# Nanobody variants against a Pseudarthrobacter fibronectin type III domain protein

The target was a fibronectin type III domain-containing protein from Pseudarthrobacter sp. NBSH8.

Target sequence: MRVCQGPRGAVVKVQGKSLLASWTAPASDGGFPVTDYLIGTSTDGVNWRTFGDGVSTAPNTKITGLLGKTEYLVRIAAVSEPGTGAWLTTTATTK

Starting nanobody (VHH), numbered sequentially along the chain: QVQLVESGGGLVQPGRSLRLSCAASGYSIKNYAMAWYRQAPGKQRELVASILPSGTGGYADSVKGRFTISRDNGKNTVYLQMNSLKPEDTAVYYCNVPDKDYWGQGTQVTVSS

Modelled complex:
Amino acid sequence: MRVCQGPRGAVVKVQGKSLLASWTAPASDGGFPVTDYLIGTSTDGVNWRTFGDGVSTAPNTKITGLLGKTEYLVRIAAVSEPGTGAWLTTTATTK
Amino acid sequence: QVQLVESGGGLVQPGRSLRLSCAASGYSIKNYAMAWYRQAPGKQRELVASILPSGTGGYADSVKGRFTISRDNGKNTVYLQMNSLKPEDTAVYYCNVPDKDYWGQGTQVTVSS
Repeated sequence: MRVCQGPRGAVVKVQGKSLLASWTAPASDGGFPVTDYLIGTSTDGVNWRTFGDGVSTAPNTKITGLLGKTEYLVRIAAVSEPGTGAWLTTTATTK
Repeated sequence: QVQLVESGGGLVQPGRSLRLSCAASGYSIKNYAMAWYRQAPGKQRELVASILPSGTGGYADSVKGRFTISRDNGKNTVYLQMNSLKPEDTAVYYCNVPDKDYWGQGTQVTVSS
């Protein structure tokens, strides 16, 4: 079974302690429709927290519950029936 | 145009040290996270260490306390200091820019008696 390819073209806009992330859907869903996106954050690039924004196929989210003035890695993966696809990673610093 | 060139690999005895370098060209690393991955034969590639633009480093549990990642933005270079090497550290080590999905060709590290 094939998982989705990674999302593309992530843009992160900083809104104080929140990050507005948007992206483009994967070029290939591996033959199964995308049913969700998983969003993760990390302050060290190794330890990741999953951001719970509910189940959504919208290619954007507002990431909340972050520390201010803190450097974050943000990663995004598409989810389909076979599982979680490849991660797209980017960085942003909260205010 | 963009190149990541790893160096510093080799054959060493257990307990010894190696220092890997990743020189970037055609791309400034100063505002981007950098990472080291490794892949042993027949295994999936695994994250070893990550360093954020600020210099904050993170490590896989298997290397914590033994490996140190660092960066020199002026030289456009990332380093991995590997101390107390073990046979299970044997792998090809790759430099990576996660934000852009750029990869080097890798450098072999072999730890054997």

Every structure and outcome here came from computational prediction, and no binding was measured.

## CDR3 and CDR2 across the target's strands and loop

The first variant carried p.Asp99Glu in the binder's CDR3, where Asp99 had packed against and hydrogen-bonded to target Thr90. It ranked higher than the starting design and became the parent sequence. Glu99 lay along the target strand from Thr89 to Thr91 and hydrogen-bonded to the Thr91 backbone, while binder Ala33 gained contact with target Leu73. The extra methylene probably let the same acidic group reach farther along the strand.

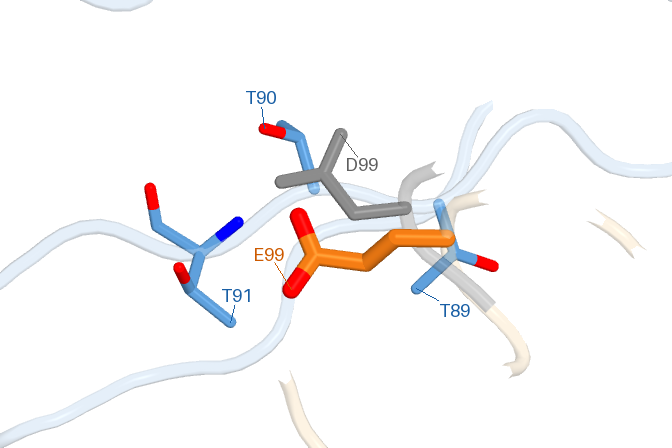
The p.Asp99Glu edit beside target Thr89, Thr90 and Thr91, with the old side chain gray, the new one orange and target residues blue. These views use one predicted model apiece and draw its polar contacts as dashes; some don't hold up in repeat predictions, and the text doesn't count them.

Three CDR2 edits came together: p.Pro53Asn, p.Ser54Tyr and p.Gly57Tyr. Pro53 had rested on target Glu71, Ser54 had hydrogen-bonded to it through both backbone and side chain, and Gly57 had grazed target Asp44. The variant ranked far lower than the parent sequence, and no reliable complex emerged. Losing proline's rigidity or adding bulky rings may have disturbed the loop, but the effects could not be separated.

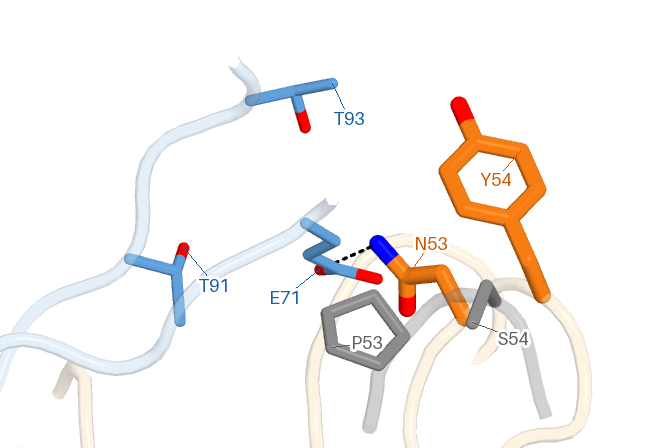
The p.Ser54Tyr and p.Pro53Asn edits with target Glu71, Thr91 and Thr93.

The edit p.Tyr59Val replaced a CDR2 ring that only brushed target Val46. It was predicted to improve binding and was carried into the parent sequence. Val59 touched Val46 just as lightly, so the contacts did not explain the gain.

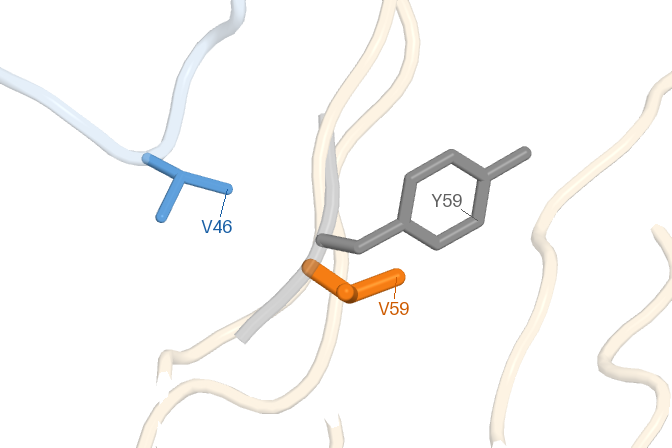
The p.Tyr59Val edit near target Val46.

In CDR3, p.Glu99Ile removed the glutamate that packed along target Thr89 to Thr91 and, in the current parent sequence, hydrogen-bonded to both the backbone and side chain of Thr91. This variant underperformed badly in silico. Its placement on the target was uncertain. A branched hydrocarbon cannot accept hydrogen bonds and was probably a poor match for this row of threonines.

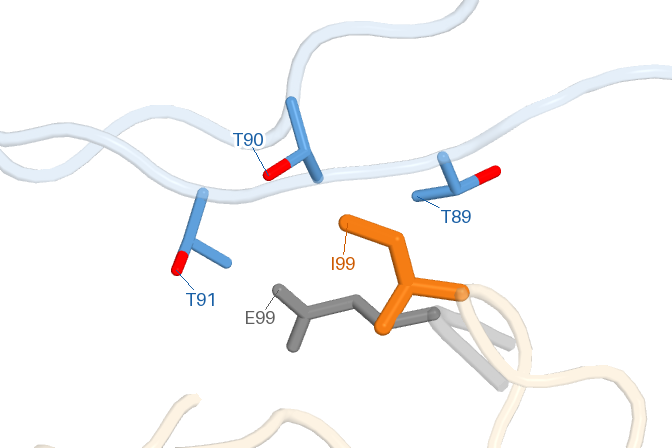
The p.Glu99Ile variant laid onto the earlier design's pose, with target Thr89, Thr90 and Thr91.

## CDR2 between target Asp44 and Leu73

With p.Gly57Ala, a methyl group was added where the binder skimmed target Asp44. The variant ranked about level with the parent sequence and was not kept. Ala57 remained at the fringe of Asp44, apparently tolerated without adding anything useful.

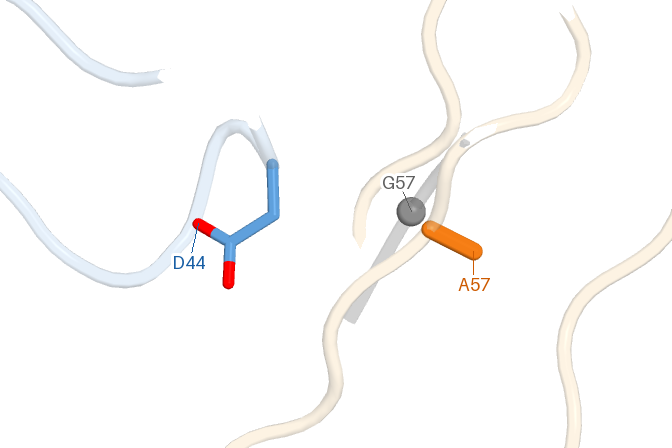
The p.Gly57Ala edit near target Asp44.

Binder Leu52 bridged two parts of the target, packing on loop residues Thr43 and Asp44 and on strand residues Glu71 and Leu73. Changing it with p.Leu52Asn was predicted to impair binding severely. The prediction offered no trustworthy binding arrangement. Asparagine is close to leucine in size, so its polar amide was the likely problem in a spot bordered by the target's nonpolar Leu73.

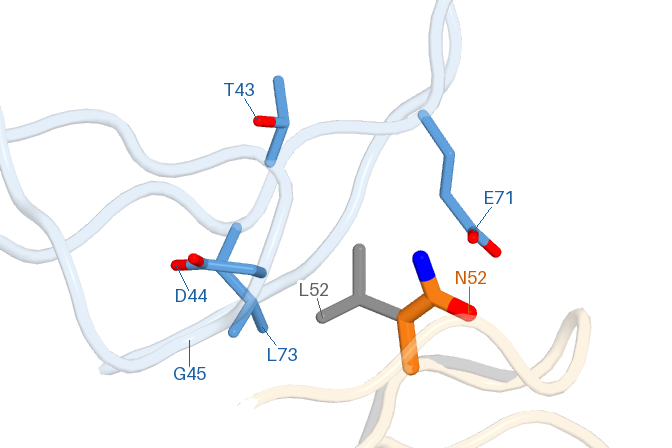
The p.Leu52Asn variant superimposed on the earlier design's pose, with target Thr43, Asp44, Gly45, Glu71 and Leu73.

The edit p.Leu52Val shortened the same bridging leucine while keeping it aliphatic. The variant ranked worse than the parent sequence. Val52 still met target Asp44, Glu71 and Leu73 but no longer reached Thr43, which suggested that it was too short to fill the site.

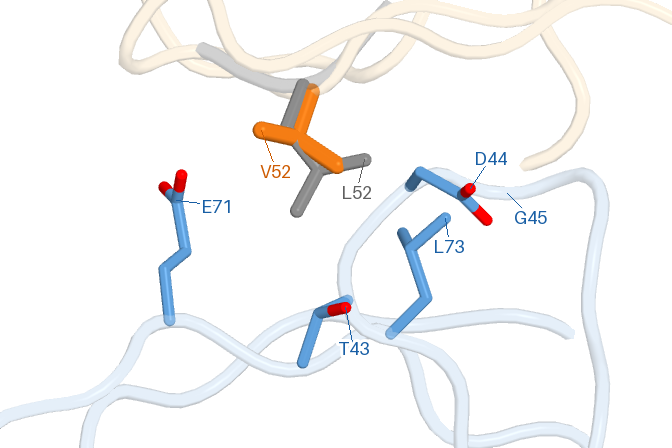
The p.Leu52Val edit among target Thr43, Asp44, Gly45, Glu71 and Leu73.

An unbranched, flexible side chain took over leucine's place between the target loop and strand in p.Leu52Met. In silico it performed about as well as the parent sequence, which retained Leu52. Met52 preserved all of leucine's contacts and added target Tyr72, and binder Ser50 gained a hydrogen bond to the target's Asp44 backbone. Methionine seemed to supply adequate nonpolar bulk, although the added contacts brought no clear advantage.

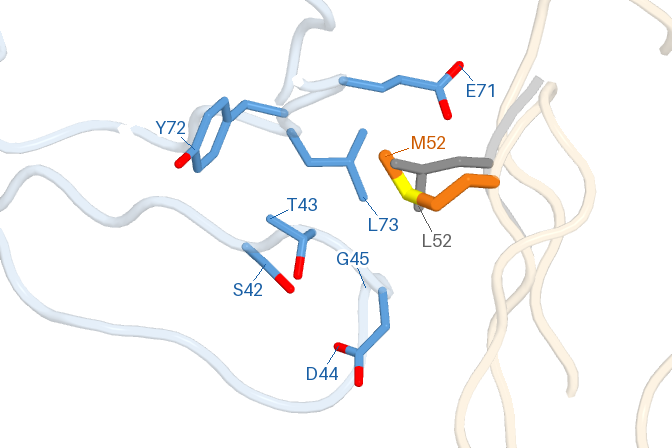
The p.Leu52Met edit with target Ser42 to Gly45 and Glu71 to Leu73.

## The threonine strand and the edges of CDR2

The reversion p.Glu99Asp shortened the CDR3 side chain that lay along target Thr89 to Thr91 and hydrogen-bonded to Thr91. It ranked lower than the parent sequence. Asp99 packed on Thr90 alone and made no hydrogen bond to Thr91. Since the charge was unchanged, this supported the inference that reach mattered here.

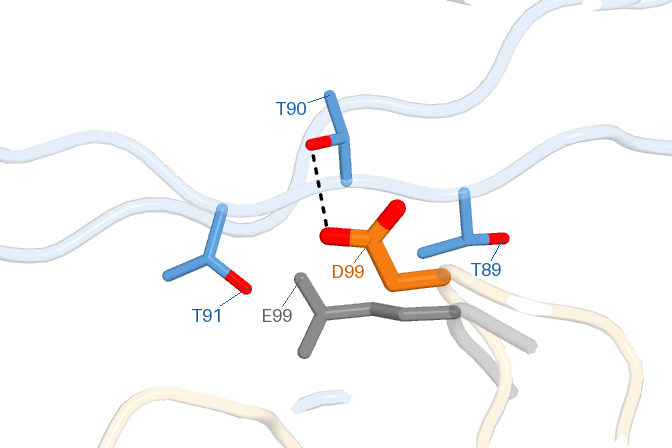
The p.Glu99Asp edit beside target Thr89, Thr90 and Thr91.

Another variant combined p.Ser54Tyr, p.Val59Leu and p.Pro98Lys. Ser54 had hydrogen-bonded to target Glu71, Val59 had brushed target Val46, and CDR3 Pro98 had packed on target Thr89. Together the edits were predicted to impair binding greatly.

Tyr54 packed on Glu71 and kept the backbone hydrogen bond but lost the side-chain one. Leu59 stayed marginal, and Lys98 lay against target Leu73 instead of Thr89. Binder Leu52 also gained target Tyr72, and binder Gly58 formed a backbone-to-backbone hydrogen bond with target Asp44. The missing serine hydroxyl or a charge beside Leu73 could have outweighed these additions, though neither was tested alone.

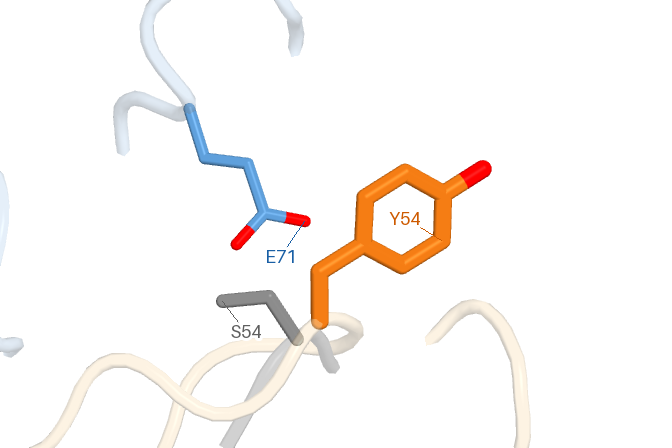
The p.Ser54Tyr edit beside target Glu71.

The edit p.Thr56Ser removed a methyl group from a CDR2 residue in faint contact with target Thr43. The ranking was essentially unchanged, and the parent sequence kept Thr56. Ser56 made the same glancing contact, so the methyl probably contributed little.

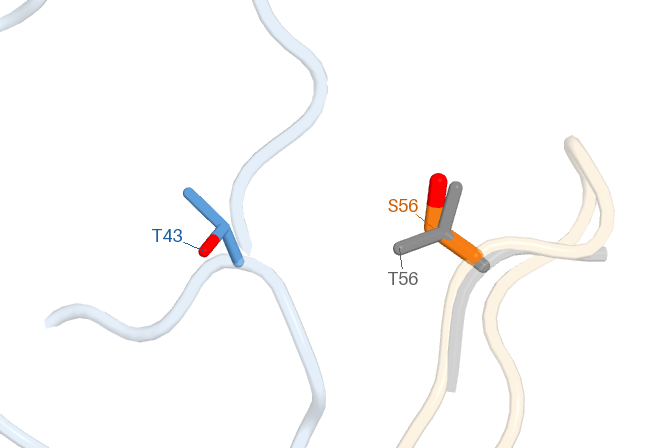
The p.Thr56Ser edit near target Thr43.

## Both binder loops and the centre of the interface

The edits p.Ser50Gly, p.Leu52Phe and p.Pro98Ser changed the residues that sat on target Gly45, between target Thr43 and Leu73, and on target Thr89, respectively. This variant ranked far worse than the parent sequence. Phe52 kept leucine's contacts and added target Tyr72, but Gly50 only skimmed target Asp44 to Val46, and Ser98 hardly reached Thr89. Binder Gly58 gained a backbone hydrogen bond with Asp44, while binder Pro53 lost its packing on target Glu71 and Ser54 lost its backbone bond to that residue. The ring may have displaced CDR2 while the smaller residues loosened the fit, but no single edit could be blamed.

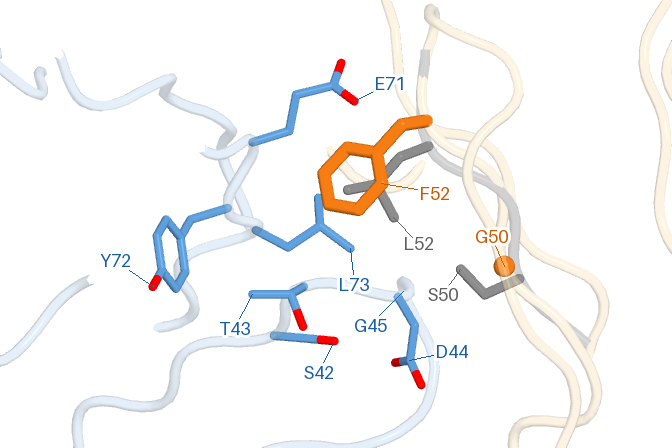
The p.Leu52Phe and p.Ser50Gly edits with target Ser42 to Gly45 and Glu71 to Leu73.

Next came p.Thr56Leu, p.Gly58Val and p.Glu99Asp. Thr56 had lightly touched target Thr43, Gly58 had grazed target Asp44 and Val46, and Glu99 had engaged target Thr89 to Thr91. The combination underperformed the parent sequence by a wide margin in silico, and its docking was unresolved. Asp99 alone had cost less, so added bulk near the target loop, or the loss of glycine's flexibility, probably contributed.

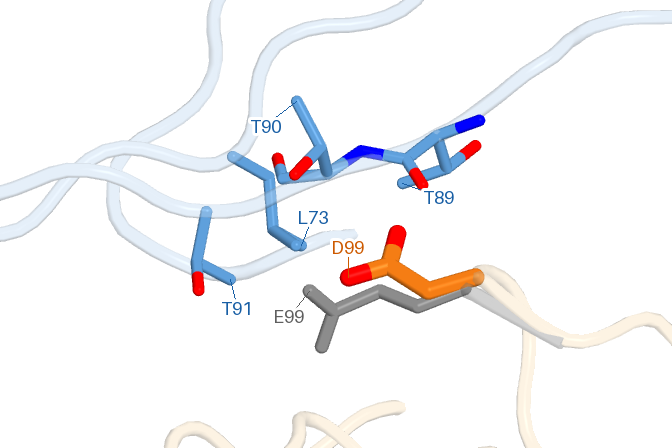
The variant containing p.Glu99Asp laid onto the earlier design's pose, with target Leu73 and Thr89 to Thr91.

A variant with p.Pro53Val, p.Ser54Lys and p.Glu99Gly altered both binder residues that held target Glu71, along with the glutamate on the threonine strand. It ranked much lower than the parent sequence. No dependable complex was predicted. Lysine could in principle pair with Glu71, but disturbing both anchoring regions at once likely outweighed any such attraction.

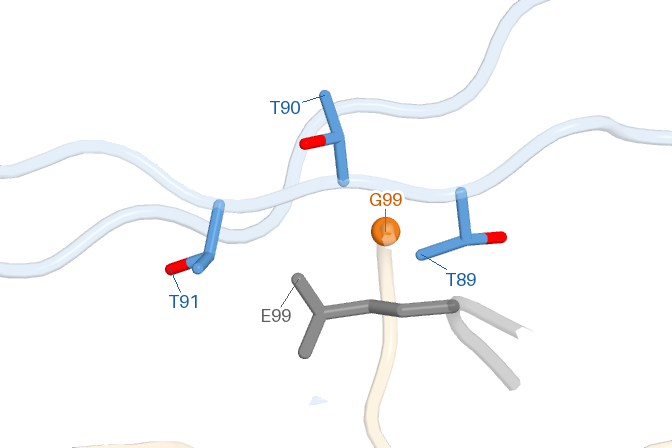
The p.Glu99Gly edit beside target Thr89, Thr90 and Thr91.

In p.Ser50Gln, p.Gly57Ser and p.Pro98Arg, larger polar residues replaced those lying on target Gly45, near target Asp44 and on target Thr89. A large loss of binding was predicted, and the nanobody had no well-defined position on the target. Glutamine may have crowded Gly45, and arginine would have brought positive charge near the target's Arg75, although both explanations remained conjecture.

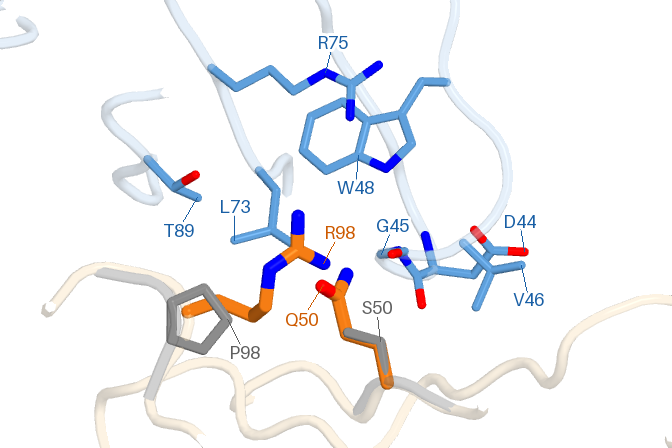
The variant containing p.Ser50Gln and p.Pro98Arg overlaid on the earlier design's pose, with target Asp44 to Val46, Trp48, Leu73, Arg75 and Thr89.

The edit p.Leu52Phe was then made alone, at the leucine spanning target Thr43, Asp44, Glu71 and Leu73. Against the parent sequence it ranked far worse. The model could not place this variant with confidence. Given that flexible methionine had been tolerated, the broad, rigid ring was probably the wrong shape despite being nonpolar.

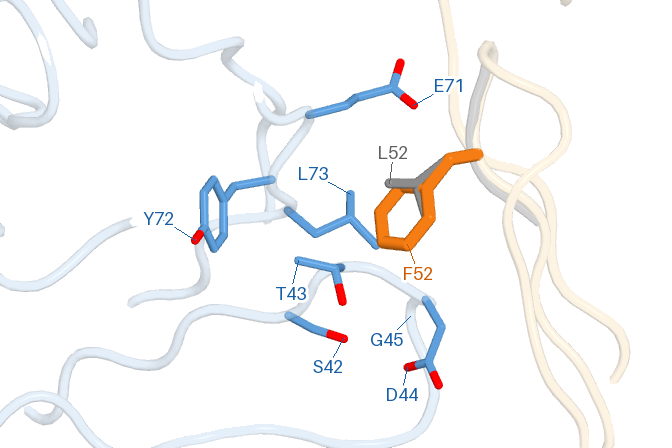
The p.Leu52Phe variant laid onto the earlier design's pose, with target Ser42 to Gly45 and Glu71 to Leu73.

The edits p.Met34Ile, p.Ser50Ala and p.Pro98Ile spanned all three CDRs. Met34 in CDR1 had made no persistent target contact, Ser50 had packed on target Gly45, and Pro98 on target Thr89. The variant outperformed the parent sequence in silico and replaced it, with all three edits retained.

Ile34 stayed off the target, and Ala50 and Ile98 kept their predecessors' partners. Binder Glu99 no longer hydrogen-bonded to target Thr91 and now packed on Thr89 and Thr90. Alanine may have suited the close approach to Gly45, and isoleucine the methyl group of Thr89, but the contacts did not account for the gain or assign it to one edit.

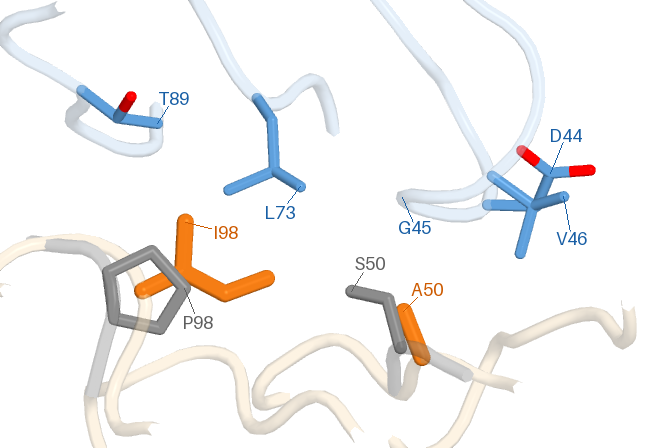
The p.Ser50Ala and p.Pro98Ile edits with target Asp44 to Val46, Leu73 and Thr89.

In this new parent sequence, p.Glu99Leu replaced the glutamate packing on target Thr89 and Thr90. The variant ranked far lower. Leu99 touched the same threonines, although binder Pro53 lost its contact with target Thr91. Packing alone did not explain so large a drop. With the earlier isoleucine result, it suggested that this polar surface favored a carboxylate even without a steady hydrogen bond.

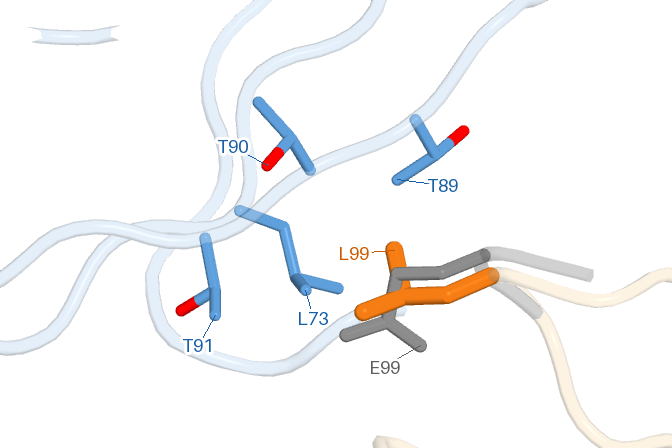
The p.Glu99Leu edit with target Leu73 and Thr89 to Thr91.

The edit p.Leu52His put an imidazole ring where leucine had packed on target Thr43, Asp44, Glu71 and Leu73. It was predicted to impair binding sharply and was not kept. No convincing bound structure resulted. Histidine plausibly combined the drawbacks of asparagine's polarity and phenylalanine's rigid ring, despite the acidic target residues nearby.

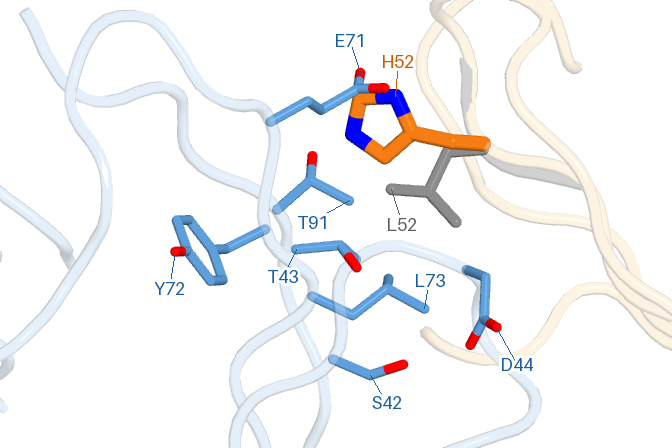
The p.Leu52His variant superimposed on the earlier design's pose, with target Ser42 to Asp44, Glu71 to Leu73 and Thr91.

## The whole interface

The best design carried p.Met34Ile, p.Ser50Ala, p.Tyr59Val, p.Pro98Ile and p.Asp99Glu. It ranked far higher than the starting nanobody, and its interface was predicted with confidence.

Final sequence: QVQLVESGGGLVQPGRSLRLSCAASGYSIKNYAIAWYRQAPGKQRELVAAILPSGTGGVADSVKGRFTISRDNGKNTVYLQMNSLKPEDTAVYYCNVIEKDYWGQGTQVTVSS

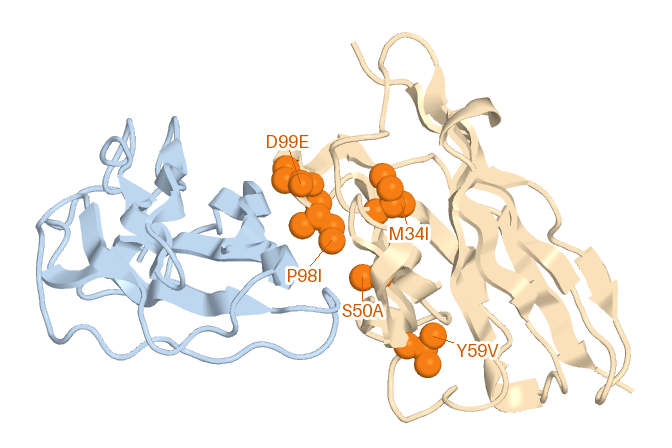
The final complex, with the target pale blue, the binder pale orange and side chains that differ from the start shown as orange spheres.

The predictions favored a binder that covered the target's Thr43 to Val46 loop and the strands bearing Glu71, Leu73 and Thr89 to Thr91. At the centre, binder position 52 called for a medium-sized, nonpolar, nonaromatic side chain: leucine, or about equally methionine. Position 99 did best with glutamate, probably for its combination of length and polarity along the threonines.

Around these, binder Pro53 packed on target Glu71 and Thr91, while Ser54 hydrogen-bonded to Glu71. Every variant that changed either ranked far lower, though always with other edits present. Small Ala50 on target Gly45 and nonpolar Ile98 on target Thr89 were favored as part of a group with Ile34. Binder Ala33 on target Leu73 and framework Leu47 on target Val46 completed the interface but were never varied. At the periphery, valine was preferred to tyrosine at binder position 59, and small changes at 56 and 57 were neutral.

The predictions argued against rings, polar groups or a shorter side chain at position 52, and against aspartate or branched hydrocarbons at 99. More tentatively, they disfavored long charged residues at 98 and added bulk at 50 or 54. Extra contacts did not by themselves make a design rank higher.